# Nanobody mutants against a Mailhella phage tail assembly protein

Target, a phage tail assembly protein from Mailhella (possibly a single domain): MNDVTPVTVTLNYPVQFGDELVTELKFTRRVRFSDMVDASAGALSMGDMARIIGRLTGQDRQVIMRLEGDDIARVMEAATPFLGSGRTTGE

Starting nanobody, numbered sequentially and used as the first reference: QVQLQESGGGLVQAGGSLRLSCAASGNVLMISSMGWYRQAPGKEREFVAGIDSRGTDYADSVKGRFTISRDNAKNTVYLQMNSLKPEDTAVYYCAAFLDESLTYYWGQGTQVTVSS

All structures and binding effects described here were inferred by computation, not observed experimentally.

## 1. Position 97

Changing Phe97 to His in CDR3 was predicted to leave binding about the same. Packing against target Met36 and Leu44 gave way to marginal contact with Met36 and Leu83. A new salt bridge between binder Asp52 and target Arg32 may have compensated. The reference was retained.

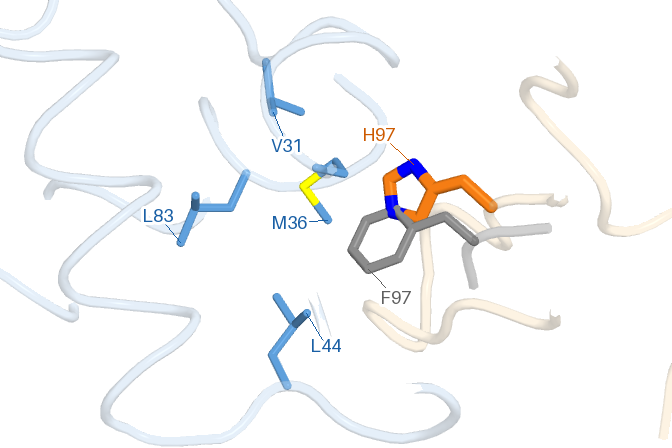
Phe97 to His near target Met36, Leu44 and Leu83, with the old side chain gray, the new one orange and target residues blue. These views use one predicted model apiece and draw its polar contacts as dashes; some don't hold up in repeat predictions, and the text doesn't count them.

## 2. Positions 99 and 102

The CDR3 mutant combining Asp99 to His and Leu102 to Pro was computed to be unfavorable. His99 lacked the aspartate's hydrogen bond to the target Ser85 backbone. Proline, which has no amide hydrogen, lost the backbone hydrogen bond with target Leu44, along with packing against Leu83. Either loss could have mattered.

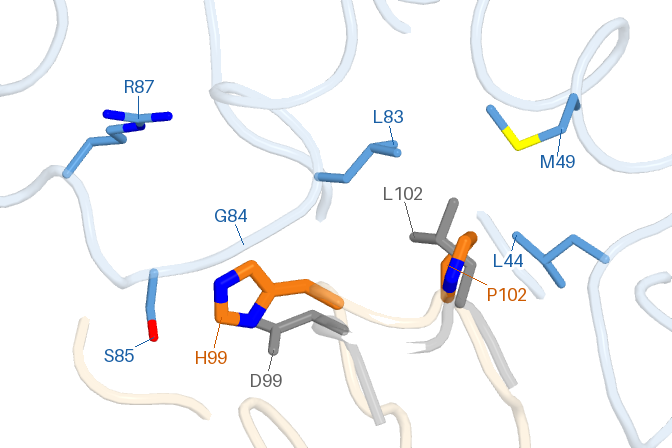
Asp99 to His and Leu102 to Pro beside target Leu44, Leu83 and Ser85.

## 3. Position 53

Ser53 to Thr, in CDR2, was computed to be neutral and was not kept. Both residues only grazed the target loop around Gly86 and Arg87, so an extra methyl group probably mattered little.

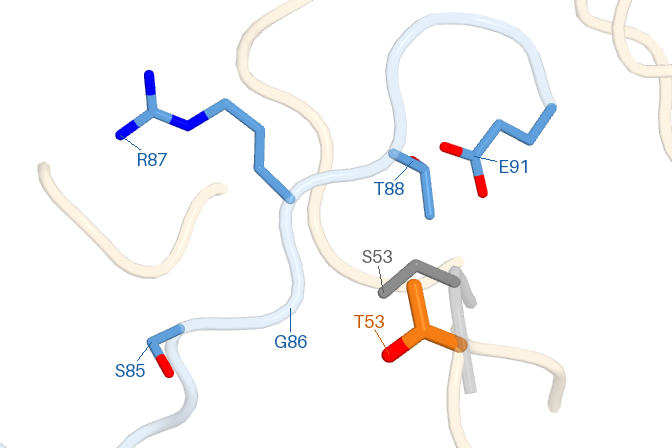
Ser53 to Thr near target Ser85, Gly86 and Arg87.

## 4. Positions 34 and 35

Together, Met34 to Leu and Gly35 to Trp in CDR1 were predicted to weaken binding greatly. Both original residues lay at the edge of contact with target Phe33, and the mutant had no reliable binding geometry. Crowding by the indole was a plausible but untested cause.

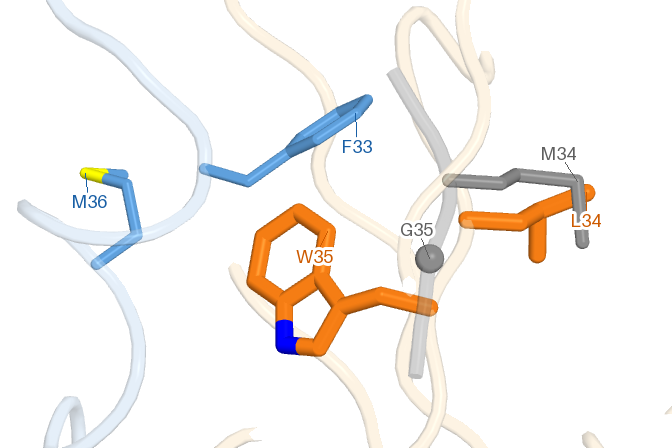
Met34 to Leu and Gly35 to Trp with target Phe33 and Met36.

## 5. Positions 99 and 102

Asp99 to Gly with Leu102 to Arg was predicted to strengthen binding, and this mutant became the reference. Arg102 preserved the leucine's backbone hydrogen bond with target Leu44 and its packing against Leu44 and Leu83, while reaching Met49 and hydrogen bonding to Thr80. Arginine's long aliphatic stem and polar tip can serve both roles. Gly99 gave up the bond to target Ser85. The binder also shifted, and neither change could be credited alone.

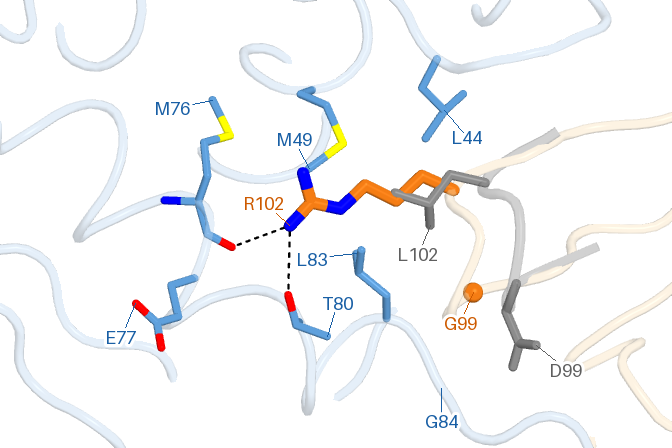
Asp99 to Gly and Leu102 to Arg among target Leu44, Met49, Thr80 and Leu83.

## 6. Position 31

The CDR1 change Ile31 to Leu was computed to be unfavorable. Isoleucine had packed against target Thr88 and shared a backbone hydrogen bond with it, whereas leucine made no persistent contact. Side-chain shape, perhaps beta branching, appeared to matter more than hydrophobicity.

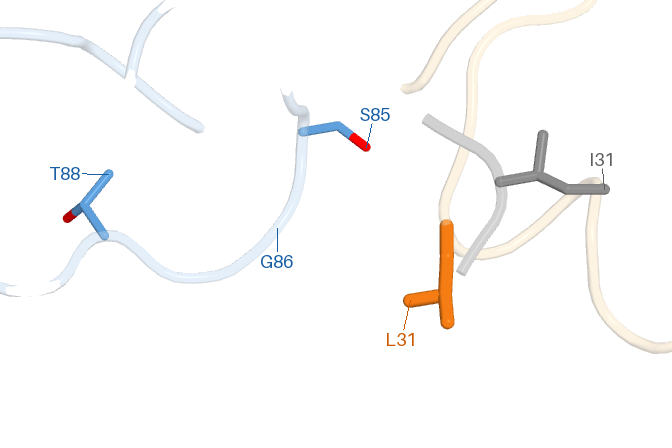
Ile31 to Leu beside target Ser85, Gly86 and Thr88.

## 7. Position 54

No appreciable effect on binding was predicted for Arg54 to Ala in CDR2. The change removed packing against target Arg30 and a hydrogen bond to the Val31 backbone, but also the nearby like charge facing Arg30. These effects may have canceled, and Arg54 was retained.

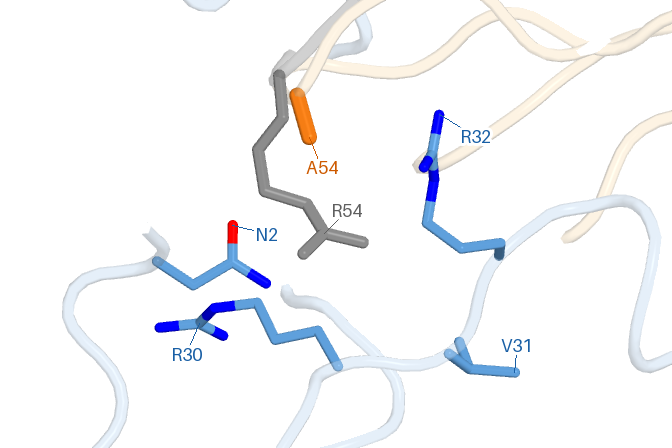
Arg54 to Ala near target Asn2, Arg30, Val31 and Arg32.

## 8. Positions 33 and 95

Pairing Ser33 to Trp in CDR1 with Ala95 to Ser in CDR3 was computed to be highly unfavorable. Both small residues had packed against target Phe33, and the mutant could not be placed with confidence. Added bulk, added polarity or both may have spoiled the seat for that ring.

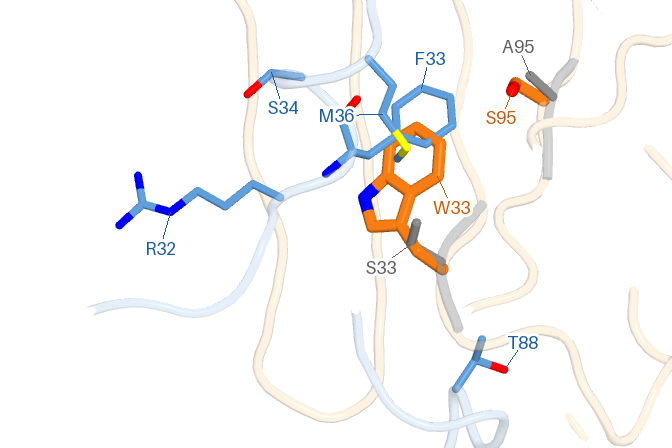
Ser33 to Trp and Ala95 to Ser around target Phe33, overlaid on the reference pose.

## 9. Position 35

On its own, Gly35 to Ser was predicted to weaken binding sharply. Glycine had only brushed target Phe33, yet no dependable complex emerged with serine. As with the earlier tryptophan mutant, this suggested that there was no room for a side chain, or that the backbone needed glycine.

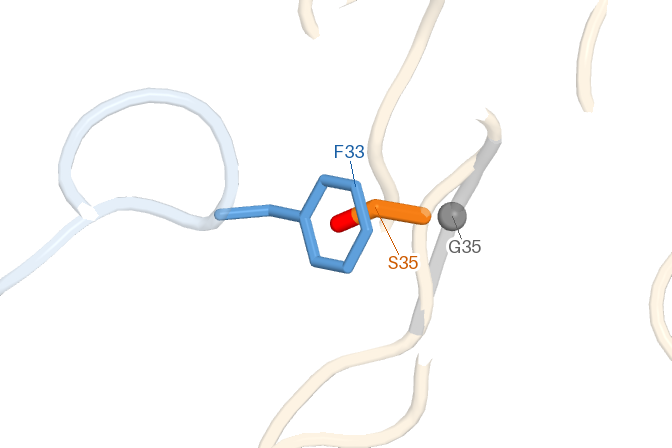
Gly35 to Ser next to target Phe33, overlaid on the reference pose.

## 10. Positions 30 and 32

Weaker binding was predicted for Met30 to Tyr combined with Ser32 to Lys in CDR1. Tyr30 lost the methionine's faint contact with target Gly86, and Lys32 only skimmed Gly84 and Ser85, where serine had packed. Binder Tyr37, Arg45 and Arg70 also lost hydrogen bonds, suggesting a wider loosening.

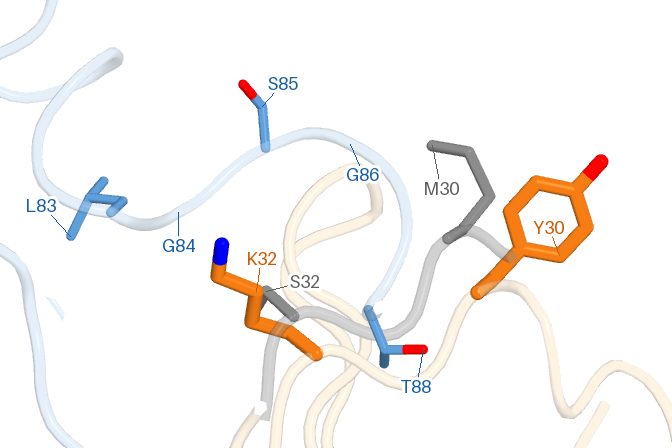
Met30 to Tyr and Ser32 to Lys along target Gly84, Ser85 and Gly86.

## 11. Position 95

Ala95 to Ile was computed to be unfavorable. Isoleucine still packed against target Phe33, but binder Tyr37 lost contact with target Met36, and binder Arg70 lost its hydrogen bond to target Thr88. The larger side chain may have nudged the partners apart.

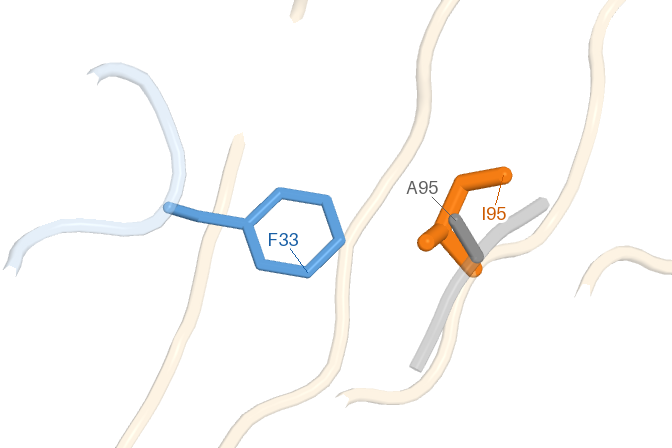
Ala95 to Ile against target Phe33.

## 12. Position 33

The Ser33 to Gly mutant was predicted to weaken binding. Packing against target Phe33 dwindled at this position, although binder Tyr104 gained contact with the ring. Hydrogen bonds from binder Tyr37 to target Val37 and binder Arg70 to target Thr88 disappeared. A small side chain seemed to support Phe33 better than none.

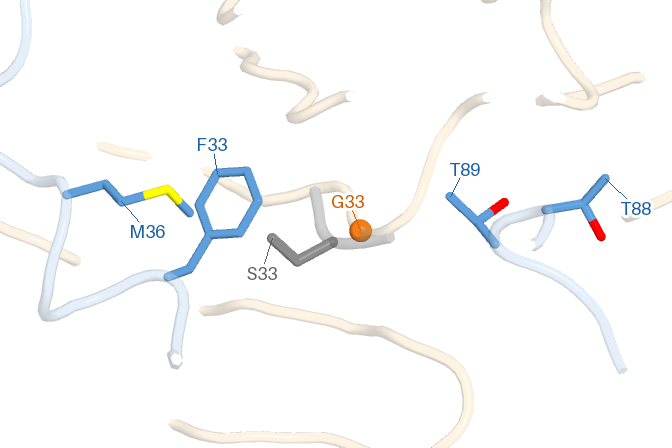
Ser33 to Gly near target Phe33, Met36 and Thr88.

## 13. Positions 31 and 52

Ile31 to Gly, made alongside Asp52 to Asn in CDR2, was computed to be unfavorable. Gly31 exchanged the packing and backbone bond at target Thr88 for a backbone bond with Gly86. Asn52 lost contacts that had been marginal already. The result was consistent with a preference for Ile31, though the two changes were not separated.

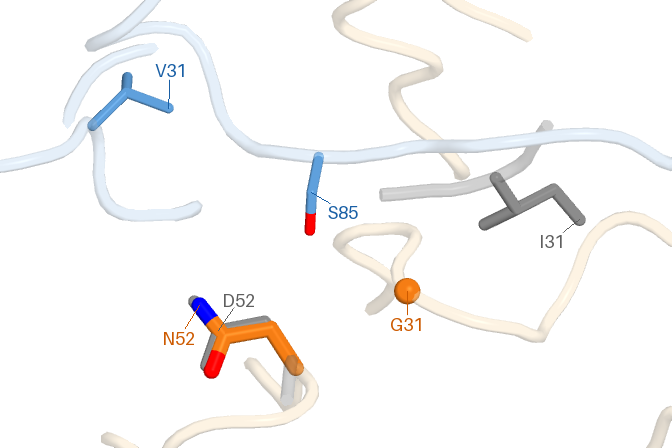
Ile31 to Gly and Asp52 to Asn near target Val31 and Ser85, with the earlier binder overlaid on the new pose.

## 14. Position 104

Tyr104 to Leu in CDR3 was predicted to strengthen binding greatly, giving a new reference. Leucine kept the backbone hydrogen bond with target Gly42 but lost the tyrosine's packing against Met36 and Ala39 and its hydrogen bond to the Met36 backbone. These losses did not explain the gain; possibly the aromatic ring had been a strained fit.

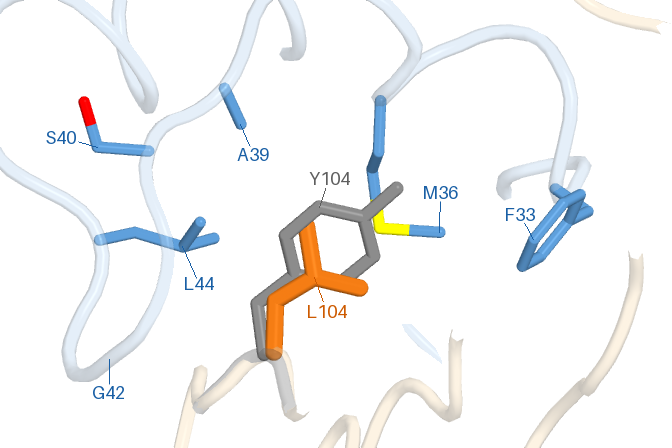
Tyr104 to Leu beside target Met36, Ala39 and Gly42.

## 15. Positions 52 and 103

The combination of Asp52 to Tyr and Thr103 to Glu was computed to be favorable and was adopted as the reference. Asp52 had scarcely reached target Val31, whereas Tyr52 packed against Arg32 and Phe33 and hydrogen bonded to the Phe33 backbone. In CDR3, Glu103 packed against target Gly42 as threonine had. Binder Arg54 left target Arg30 and Val31 for a salt bridge with Asp3. The contacts pointed toward the tyrosine, but its effect was not isolated.

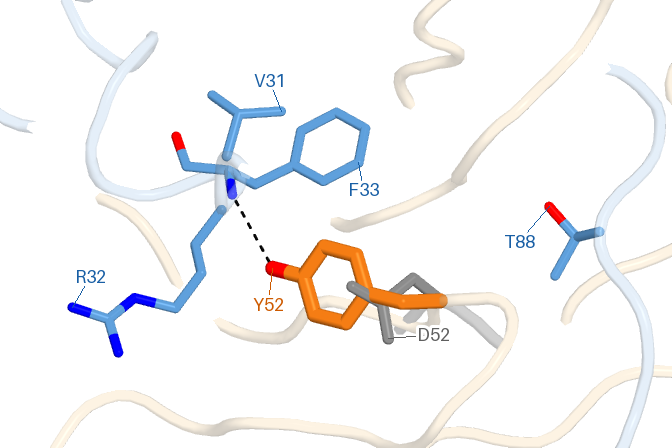
Asp52 to Tyr with target Val31, Arg32 and Phe33.

## 16. Position 99

A weakening of binding was predicted for Gly99 to Val. Valine packed against target Leu83, which glycine had only grazed, but binder Ser32, Arg54 and Phe97 lost packing against target Ser85, Asp3 and Val31, respectively. A side chain here may have restricted how CDR3 settled.

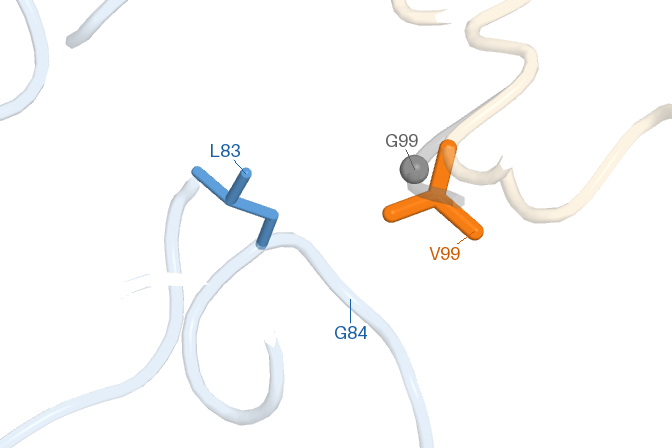
Gly99 to Val near target Leu83 and Gly84.

## 17. Position 104

Leu104 to Trp was computed to be strongly unfavorable. Tryptophan kept the backbone bond with target Gly42 and added packing against Phe33, Met36 and Ala39. However, binder Arg54 lost its salt bridge, and binder Arg102 and Glu103 lost packing against target Leu83 and Gly42. As with tyrosine, a large ring here seemed to cost more than its contacts supplied.

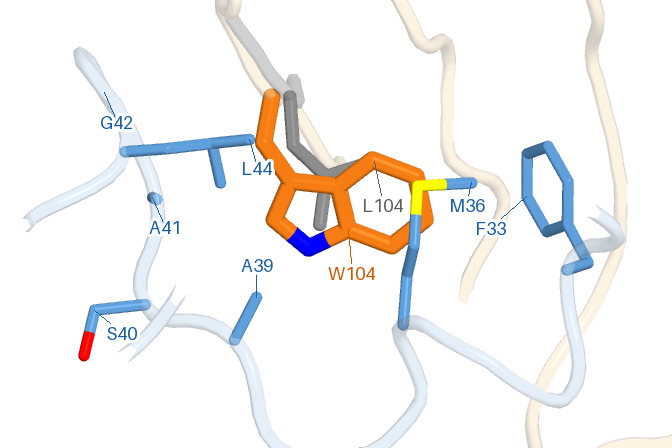
Leu104 to Trp among target Phe33, Met36, Ala39 and Gly42.

## Final design and target preferences

The best design was mutant 15, which carried Asp52 to Tyr, Asp99 to Gly, Leu102 to Arg, Thr103 to Glu and Tyr104 to Leu. Its interface was modeled with confidence, and it was predicted to bind far more strongly than the starting nanobody.

Final sequence: QVQLQESGGGLVQAGGSLRLSCAASGNVLMISSMGWYRQAPGKEREFVAGIYSRGTDYADSVKGRFTISRDNAKNTVYLQMNSLKPEDTAVYYCAAFLGESRELYWGQGTQVTVSS

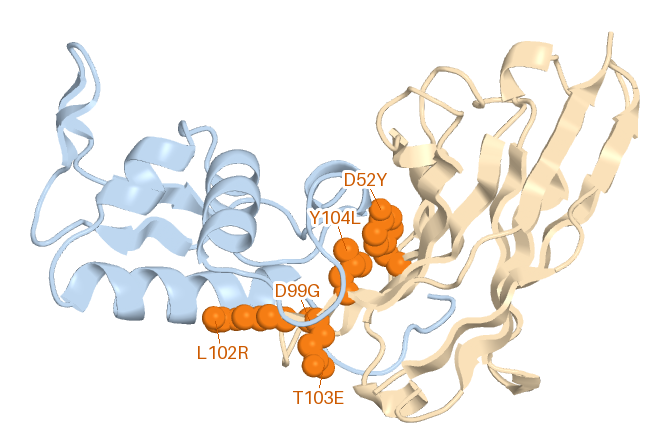
The final complex, with the target pale blue, the binder pale orange and side chains that differ from the start as orange spheres.

The predictions favored enclosing target Phe33 with the binder's aromatic Tyr37, Phe47, Tyr52 and Phe97, although histidine was tolerated at 97. Close to that ring, they favored keeping the small Ser33, Gly35 and Ala95. In CDR3, binder positions 102 and 104 supplied backbone hydrogen bonds to target Leu44 and Gly42. The preferred side chains were leucine at 104 and a long, polar-tipped arginine at 102, paired with glycine at 99. Binder Ile31 and the compact Ser32 appeared to suit the target's C-terminal loop, while binder positions 53 and 54 tolerated the changes tried.

The predictions argued against a side chain at binder position 35, extra bulk at 95 or 99, large aromatics at 104 and, less certainly, tryptophan at 33 or proline at 102. Added local packing was not favored when it came at the expense of contacts elsewhere.